The target is the MGS-like domain of the carbamoyl phosphate synthase large chain from Streptococcus agalactiae serotype Ia. Its site combines helices and loops, and the binder is a 76-residue minibinder. All structures and binding effects described here are computed, not measured.

Target sequence: LHMPDYGNIVFTVDDTDKEEALELAKVYQSIGYRIYATQGTAIYFDANGLETVLVGKLGENDRNHIPDLIKNGKIQAVINTVGQNNIDNHDALIIRRSAIEQGVPLFTSLDTAHAMFKVLESRAFTLKVLD

Starting binder: DDDYDVQAFALEDEDGNLLIFANLLPLKNKDSKMGIYFLDAKTKKLSPVITFYFDPYGKLIKTEKFPLPGFDKIFD

Predicted starting complex, target first:
């Protein structure tokens, strides 16, 4: 059974959240999502047995950085967290604004991303972009 | 409020009902929240399901759950 609108979900999370994010990424992958991750998150996920598609941070790769992938419709959801000592993360702000501008679901906490998984797991609902 | 971005997105069931996720995302270091609402396609009634409240660091402060048939098991 295919879930409609299987998608690409980007994880770029603070170090303190990576262990919980790994478990969340595994459950999203189990229902058909492909996991994209920035370097630090991708290294952690790969070291713990979860393969990801590596994506660039801002300005490091003209074609495969998160804002560009969002603009081109490649990404269906973004999970981005920041740490208490990094609350003014410049890259996070730009990524978050890109998702908002393009109408891509943005989760700034793992609790709400997990709530979304629970709805998708029920297989009663599919993602729809609001105008 | 000029200090917040608002994002809404939805999931749709087979009957056209919507489960709406509404984010109130601060532009500055403030508390934030996300609400999940059910929109009945026939009656057009919007009912709250659950609201999450967060401190400026994204830590959950509280959850407000609203009884709605069919959703009480999903968000436990």
């Amino acid at each position: 059974l295919h879930m409609p609108d299987y998608g690409n979900i980007v994880f770029t999370v603070d170090d303190t959240d990576k262990e919980e994010a790994l478990e969340l990424a595994k459950v999203y992958q189990s229902i058909g999502y492909r996991i994209y991750a920035t370097q630090g998150t991708a290294i952690y996920f790969d070291a713990n047995g979860l393969e990801t598609v590596l994506v660039g941070k801002l300005g490091e790769n003209d074609r495969n950085h998160i804002p560009d992938l969002i603009k081109n419709g490649k990404i269906q959801a973004v999970i981005n967290t920041v740490g208490q000592n990094n609350i003014d993360n410049h890259d996070a702000l730009i990524i978050r604004r890109s998702a908002i501008e393009q109408g891509v679901p943005l989760f700034t906490s793992l609790d709400t991303a997990h709530a979304m998984f629970k709805v998708l797991e029920s297989r009663a609902f599919t993602l729809k972009v609001l105008d | 409020d000029d200090d917040y971005d608002v994002q809404a997105f939805a999931l749709e069931d087979e009957d056209g009902n919507l489960l709406i996720f509404a984010n109130l995302l601060p532009l500055k270091n403030k508390d934030s929240k996300m609400g999940i609402y059910f929109l009945d396609a026939k009656t057009k009634k919007l009912s709250p399901v659950i609201t999450f409240y967060f401190d400026p660091y994204g830590k959950l402060i509280k959850t407000e759950k609203f009884p709605l048939p069919g959703f009480d098991k999903i968000f436990d």

Each variant modifies the template, meaning the best design so far. Residues belong to the binder unless marked as the target's.

## Variant 1

Are lysine in place of Leu18, glutamine in place of Asn23 and isoleucine in place of Leu27 favourable? On strand 2, Leu18 has no steady contact and Asn23 hydrogen-bonds to target Leu106's backbone; loop residue Leu27 grazes target Arg97.

Yes, predicted binding improves, and this becomes the template. Gln23 keeps the hydrogen bond, Lys18 grazes target Phe125, and Ile27 makes no lasting contact. A salt bridge forms between Lys59 and target Asp17, while Glu12 loses one with target Lys128. No single change can be credited.

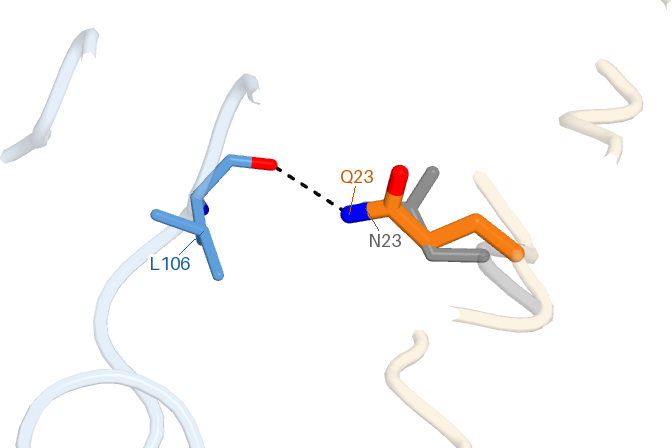
Glutamine in place of Asn23 beside target Leu106, with the old side chain gray, the new orange and the target blue. Here and below, any dashes link polar atoms that lie close in one sampled model; a bond that most other predictions lack is treated as absent in the text.

## Variant 2

What follows from glutamine in place of Asp5, lysine in place of Gln23 and aspartate in place of Phe71? The originals contact target Ile100, Leu106 and Phe125, respectively.

Predicted binding falls sharply, and no reliable pose emerges. Lysine may suit the backbone hydrogen bond poorly, but the effects cannot be separated.

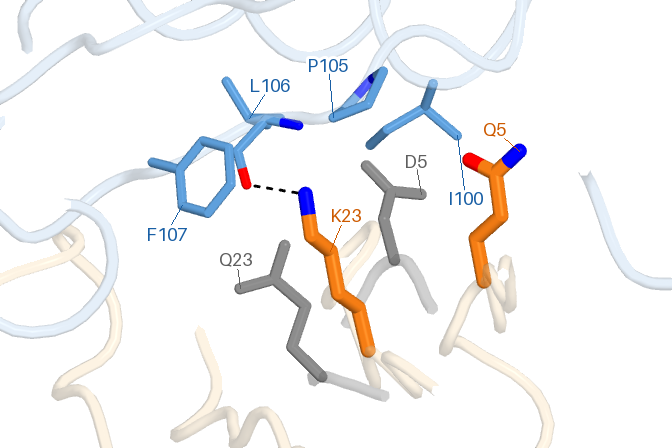
Lysine replacing Gln23 and glutamine replacing Asp5, near target Ile100 and Leu106.

## Variant 3

Does binding go down with tyrosine in place of Phe75, a loop residue resting on target Ala115 and Val119?

Yes, it is predicted to fall. Tyr75 holds no steady contact, and Ile74 shifts from target Lys118 to Ala115. The added hydroxyl probably suits this nonpolar helix face poorly.

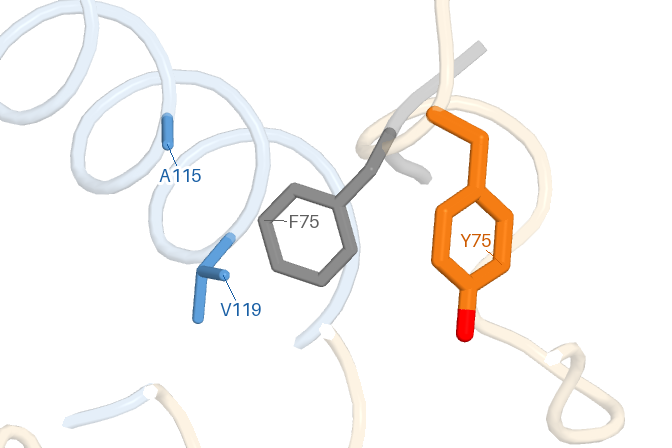
Tyrosine replacing Phe75, near target Ala115 and Val119.

## Variant 4

Is serine in place of Tyr57, which lies against target loop residues Gln84 and Ile87, an upgrade?

No, it is a sideways move in predicted binding and is not kept. Serine retains both contacts, suggesting the ring is dispensable, although Lys59 loses its salt bridge.

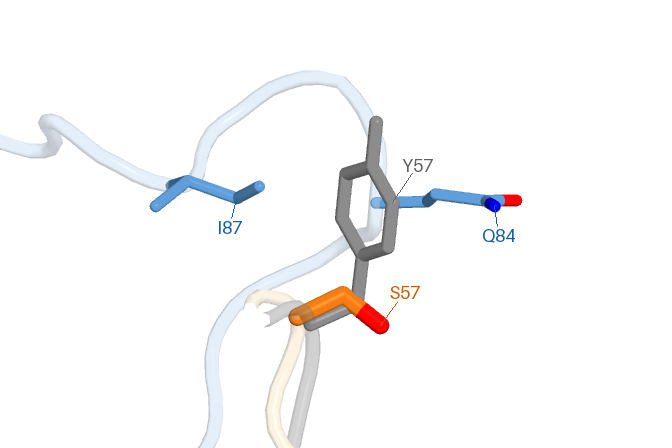
Serine replacing Tyr57, near target Gln84 and Ile87.

## Variant 5

Can tyrosine go in place of Asp76, the terminal residue with no steady target contact, without costing binding?

No, binding is expected to drop. Tyr76 also finds no partner. The Lys59 salt bridge disappears, but it does so harmlessly in variant 4, so the contacts leave this unexplained.

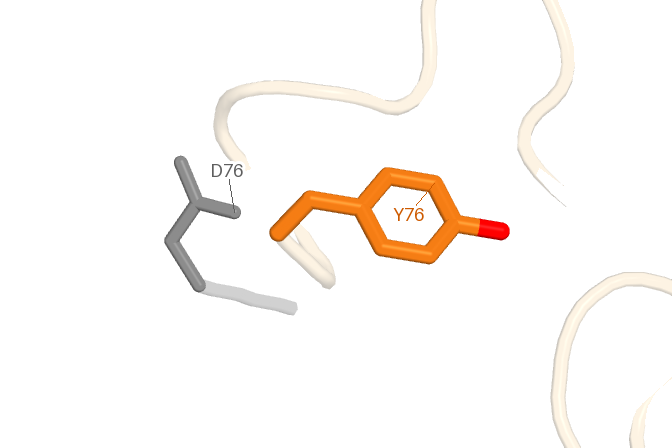
Tyrosine replacing Asp76, with no target residue close enough to draw.

## Variant 6

Does glycine in place of Ala10 destabilize the association? This strand 1 alanine touches target Leu130 and shares a backbone hydrogen bond with target Lys128.

No, modelled stability is about the same, and the template stands. The backbone bond, which needs no side chain, survives. Packing on target Leu130 is lost, as is Gln7's on target Pro105, perhaps offset by Glu12's restored salt bridge.

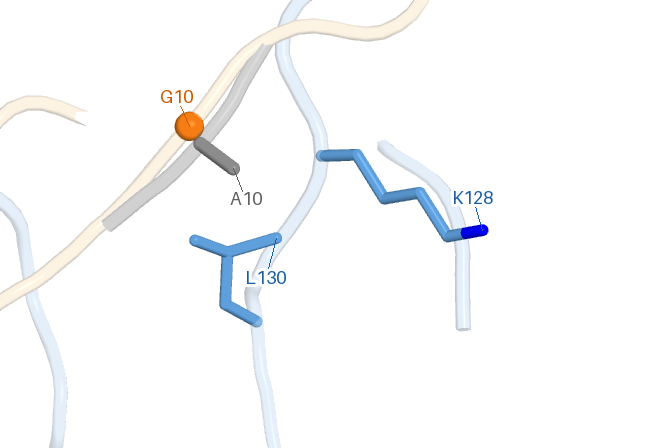
Glycine replacing Ala10, near target Lys128 and Leu130.

## Variant 7

Are isoleucine in place of Lys18, tyrosine in place of Leu25 and asparagine in place of Tyr57 favourable? Lys18 grazes target Phe125, Leu25 meets target Ile100 and Leu106, and Tyr57 meets target Gln84 and Ile87.

No, the prediction is unfavourable. Tyr25 and Asn57 hydrogen-bond to the target backbone at Leu106 and Asn85 but leave target Ile100 and Ile87; Ile18 has no steady contact. Lost nonpolar packing may outweigh the new bonds.

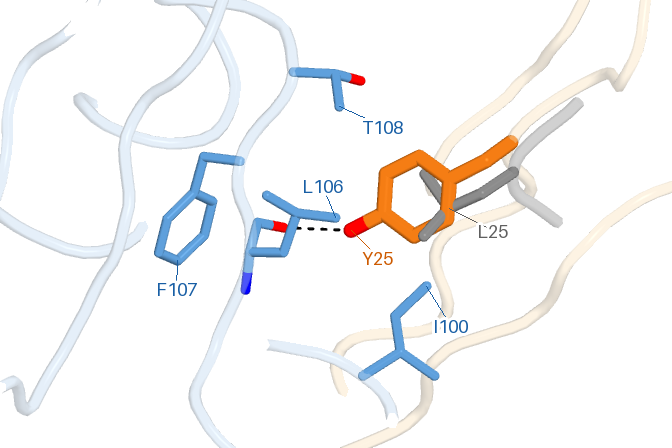
Tyrosine replacing Leu25, near target Ile100, Leu106 and Thr108.

## Variant 8

What happens with aspartate in place of Phe9, alanine in place of Pro56 and isoleucine in place of Phe75? Phe9 contacts target Pro105, Phe107 and Met116, Pro56 brushes target Ile87, and Phe75 covers target Ala115 and Val119.

Computed binding drops steeply, leaving no dependable pose. A charge facing Phe9's nonpolar partners is a plausible cause, though not isolated here.

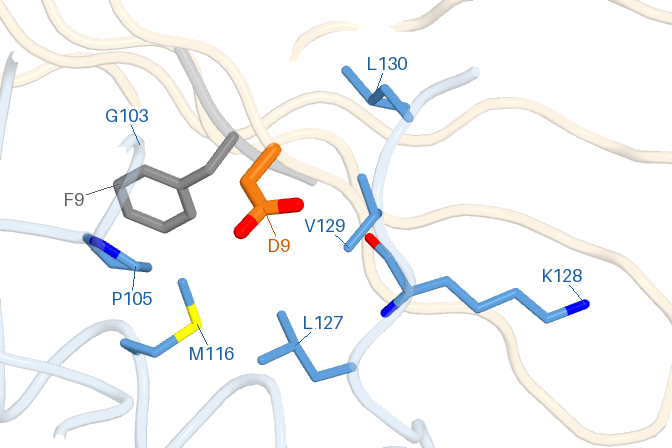
Aspartate replacing Phe9, near target Pro105 and Met116.

## Variant 9

Does binding fall with proline in place of Glu12, tyrosine in place of Asp13 and threonine in place of Asn17? Glu12 pairs backbones with target Thr126 and touches target Lys128; Asp13 and, faintly, Asn17 touch target Phe125.

Yes, predicted binding falls. Pro12 and Tyr13 hydrogen-bond to target Arg123 and Ser122, respectively, and Thr17 sits free. Backbone bonds to target Thr126 and Lys128 vanish, possibly because proline lacks the amide hydrogen used in strand pairing.

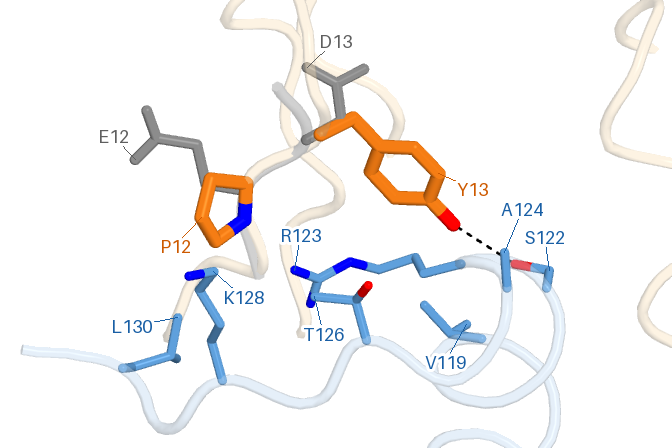
Tyrosine replacing Asp13 and proline replacing Glu12, near target Ser122, Arg123 and Thr126.

## Variant 10

Do isoleucine in place of Val6, lysine in place of Asn29 and asparagine in place of Tyr57 upgrade the template? Val6 skims target Ile100, Asn29 skims target Ile87 and Asp88, and Tyr57 contacts target Gln84 and Ile87.

No, they are a predicted downgrade. Ile6 loses contact, Lys29 settles on target Ile87, and Asn57 hydrogen-bonds to target Gln84. As in variant 7, Met34 leaves target Phe107, which may contribute.

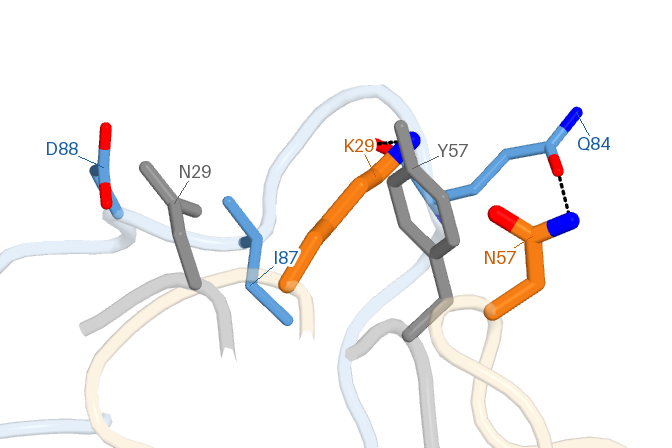
Asparagine replacing Tyr57 and lysine replacing Asn29, near target Gln84, Ile87 and Asp88.

## Variant 11

Is it safe to put glutamine in place of Phe9, the strand 1 ring against target Pro105, Phe107 and Met116?

No, binding is expected to drop greatly, and no convincing pose remains. This lone change suggests that the patch needs a large nonpolar partner.

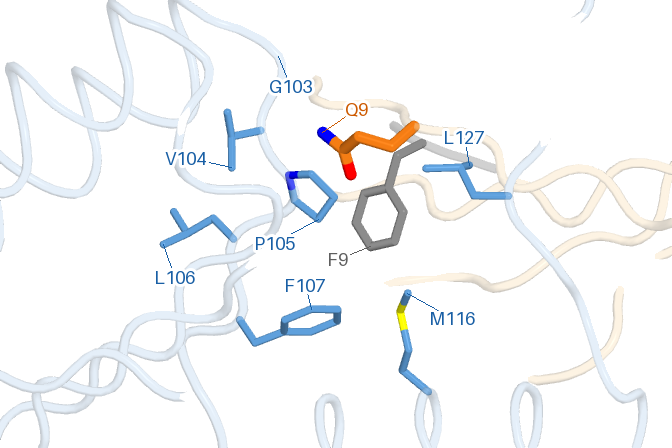
Glutamine replacing Phe9, near target Pro105, Phe107 and Met116.

## Variant 12

Does histidine in place of Phe54, which sits on strand 4 against target Ser109 and Thr112, make the association less stable?

No, the modelled association is far more stable, and this becomes the template. His54 touches and hydrogen-bonds to target Ser109 and Asp111. Tyr57 also reaches target Gly83, while Leu60 leaves target Asp111. Histidine's ring nitrogens probably satisfy polar groups that phenylalanine can only cover.

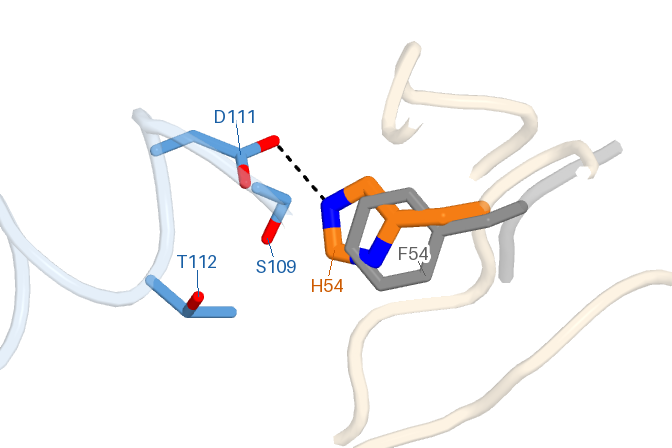
Histidine replacing Phe54, near target Ser109, Asp111 and Thr112.

## Variant 13

What results from glutamate in place of Phe38, tryptophan in place of Phe71 and lysine in place of Asp76? None of the originals steadily touches the target in this template.

A large reduction in binding is predicted, even though Glu38 forms a salt bridge with target Arg123 and Trp71 meets target Val119 and Arg123. These contacts do not explain the loss; perhaps Phe38, on strand 3, supports the binder's own fold.

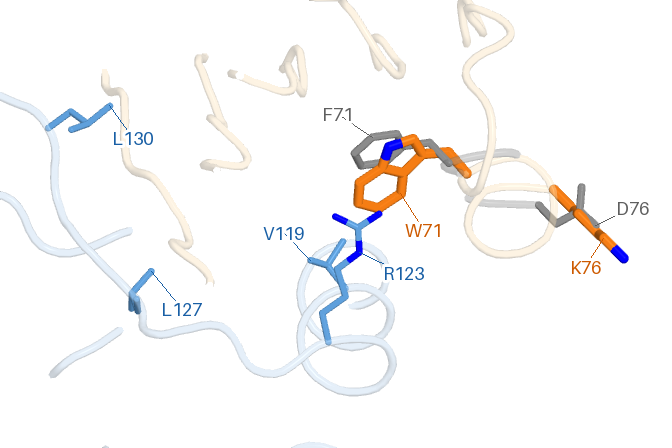
Tryptophan replacing Phe71 and lysine replacing Asp76, with target Val119 and Arg123.

## Variant 14

Does binding decline with arginine in place of Lys28, a loop residue lacking any lasting target contact?

No, predicted binding stays level, and the change is not adopted. Arginine keeps the charge and likewise engages nothing, which probably explains the tie.

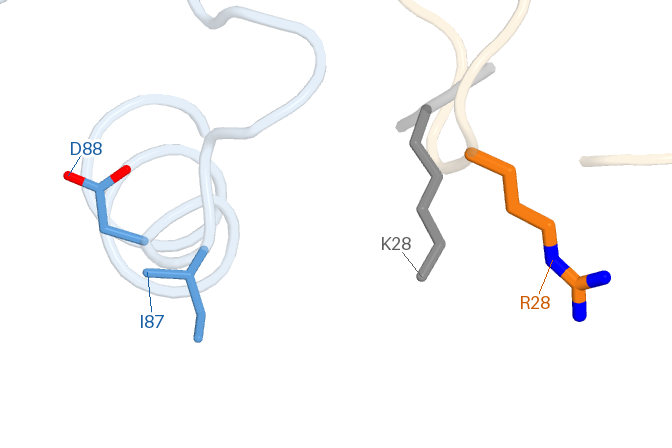
Arginine replacing Lys28, with target Ile87 and Asp88.

## Variant 15

Is glutamate in place of Phe75, the ring covering target Ala115 and Val119, an upgrade?

No, it is a large predicted downgrade. Glu75 makes no steady contact, Ile74 leaves target Lys118, and Leu25 leaves target Thr108. As with tyrosine, added polarity seems to suit this patch poorly.

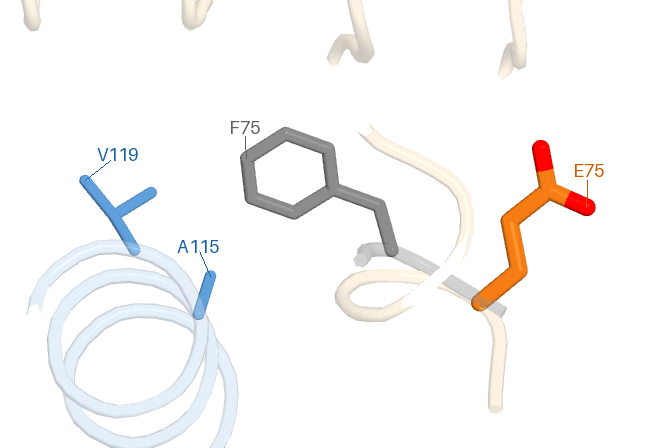
Glutamate replacing Phe75, near target Ala115 and Val119.

## Variant 16

Does glutamate in place of Phe21, which leans from strand 2 onto target Met116, weaken the association?

Yes, the modelled association is far less stable. Glu21 still reaches target Met116, but Met34 loses target Phe107 and His54 loses its packing against target Asp111. Burying a charge in nonpolar surroundings is the likely cost.

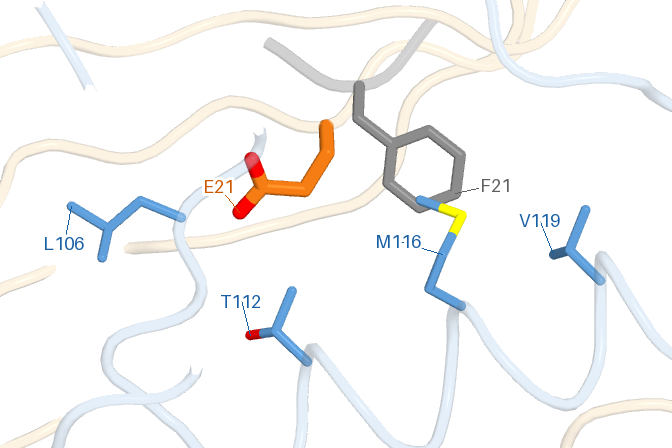
Glutamate replacing Phe21, near target Leu106, Thr112, Met116 and Val119.

## What this target wants

The best design is variant 12, which carries Lys18, Gln23, Ile27 and His54. It is predicted to bind far better than the starting binder, with a confidently modelled interface.

Final binder: DDDYDVQAFALEDEDGNKLIFAQLLPIKNKDSKMGIYFLDAKTKKLSPVITFYHDPYGKLIKTEKFPLPGFDKIFD

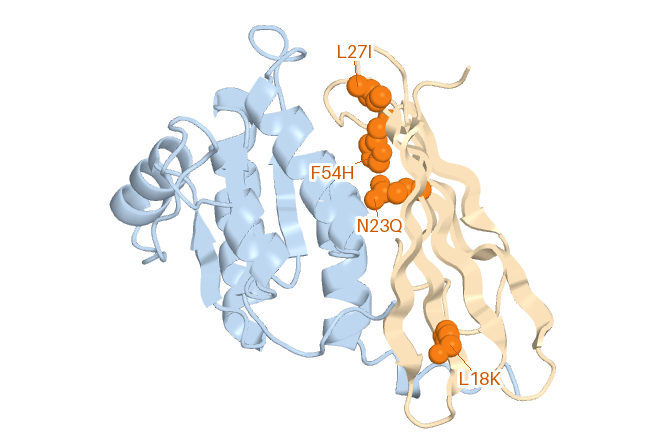
The final complex, with the target pale blue, the binder pale orange and side chains that differ from the start as orange spheres.

The predictions favour a nonpolar centre: Phe9 on target Pro105 and Phe107, Phe21 on target Met116, and Phe75 on target Ala115 and Val119. Leu11, Leu19, Leu25, Met34, Phe52 and Ile74 add packing, though none is tested alone.

Beside that centre, they favour hydrogen-bonding side chains where the target offers polar partners. The clearest case is histidine at position 54, facing target Ser109 and Asp111; Gln7 and Gln23 also bond to the target's backbone. Serine at 57, glycine at 10 and arginine at 28 appear tolerated.

The predictions argue against polar or charged replacements at 9, 21 and 75, including even tyrosine at 75, and more tentatively against proline at 12. They also counsel care with residues such as Asp76, where a change can lower predicted binding despite the absence of steady target contact.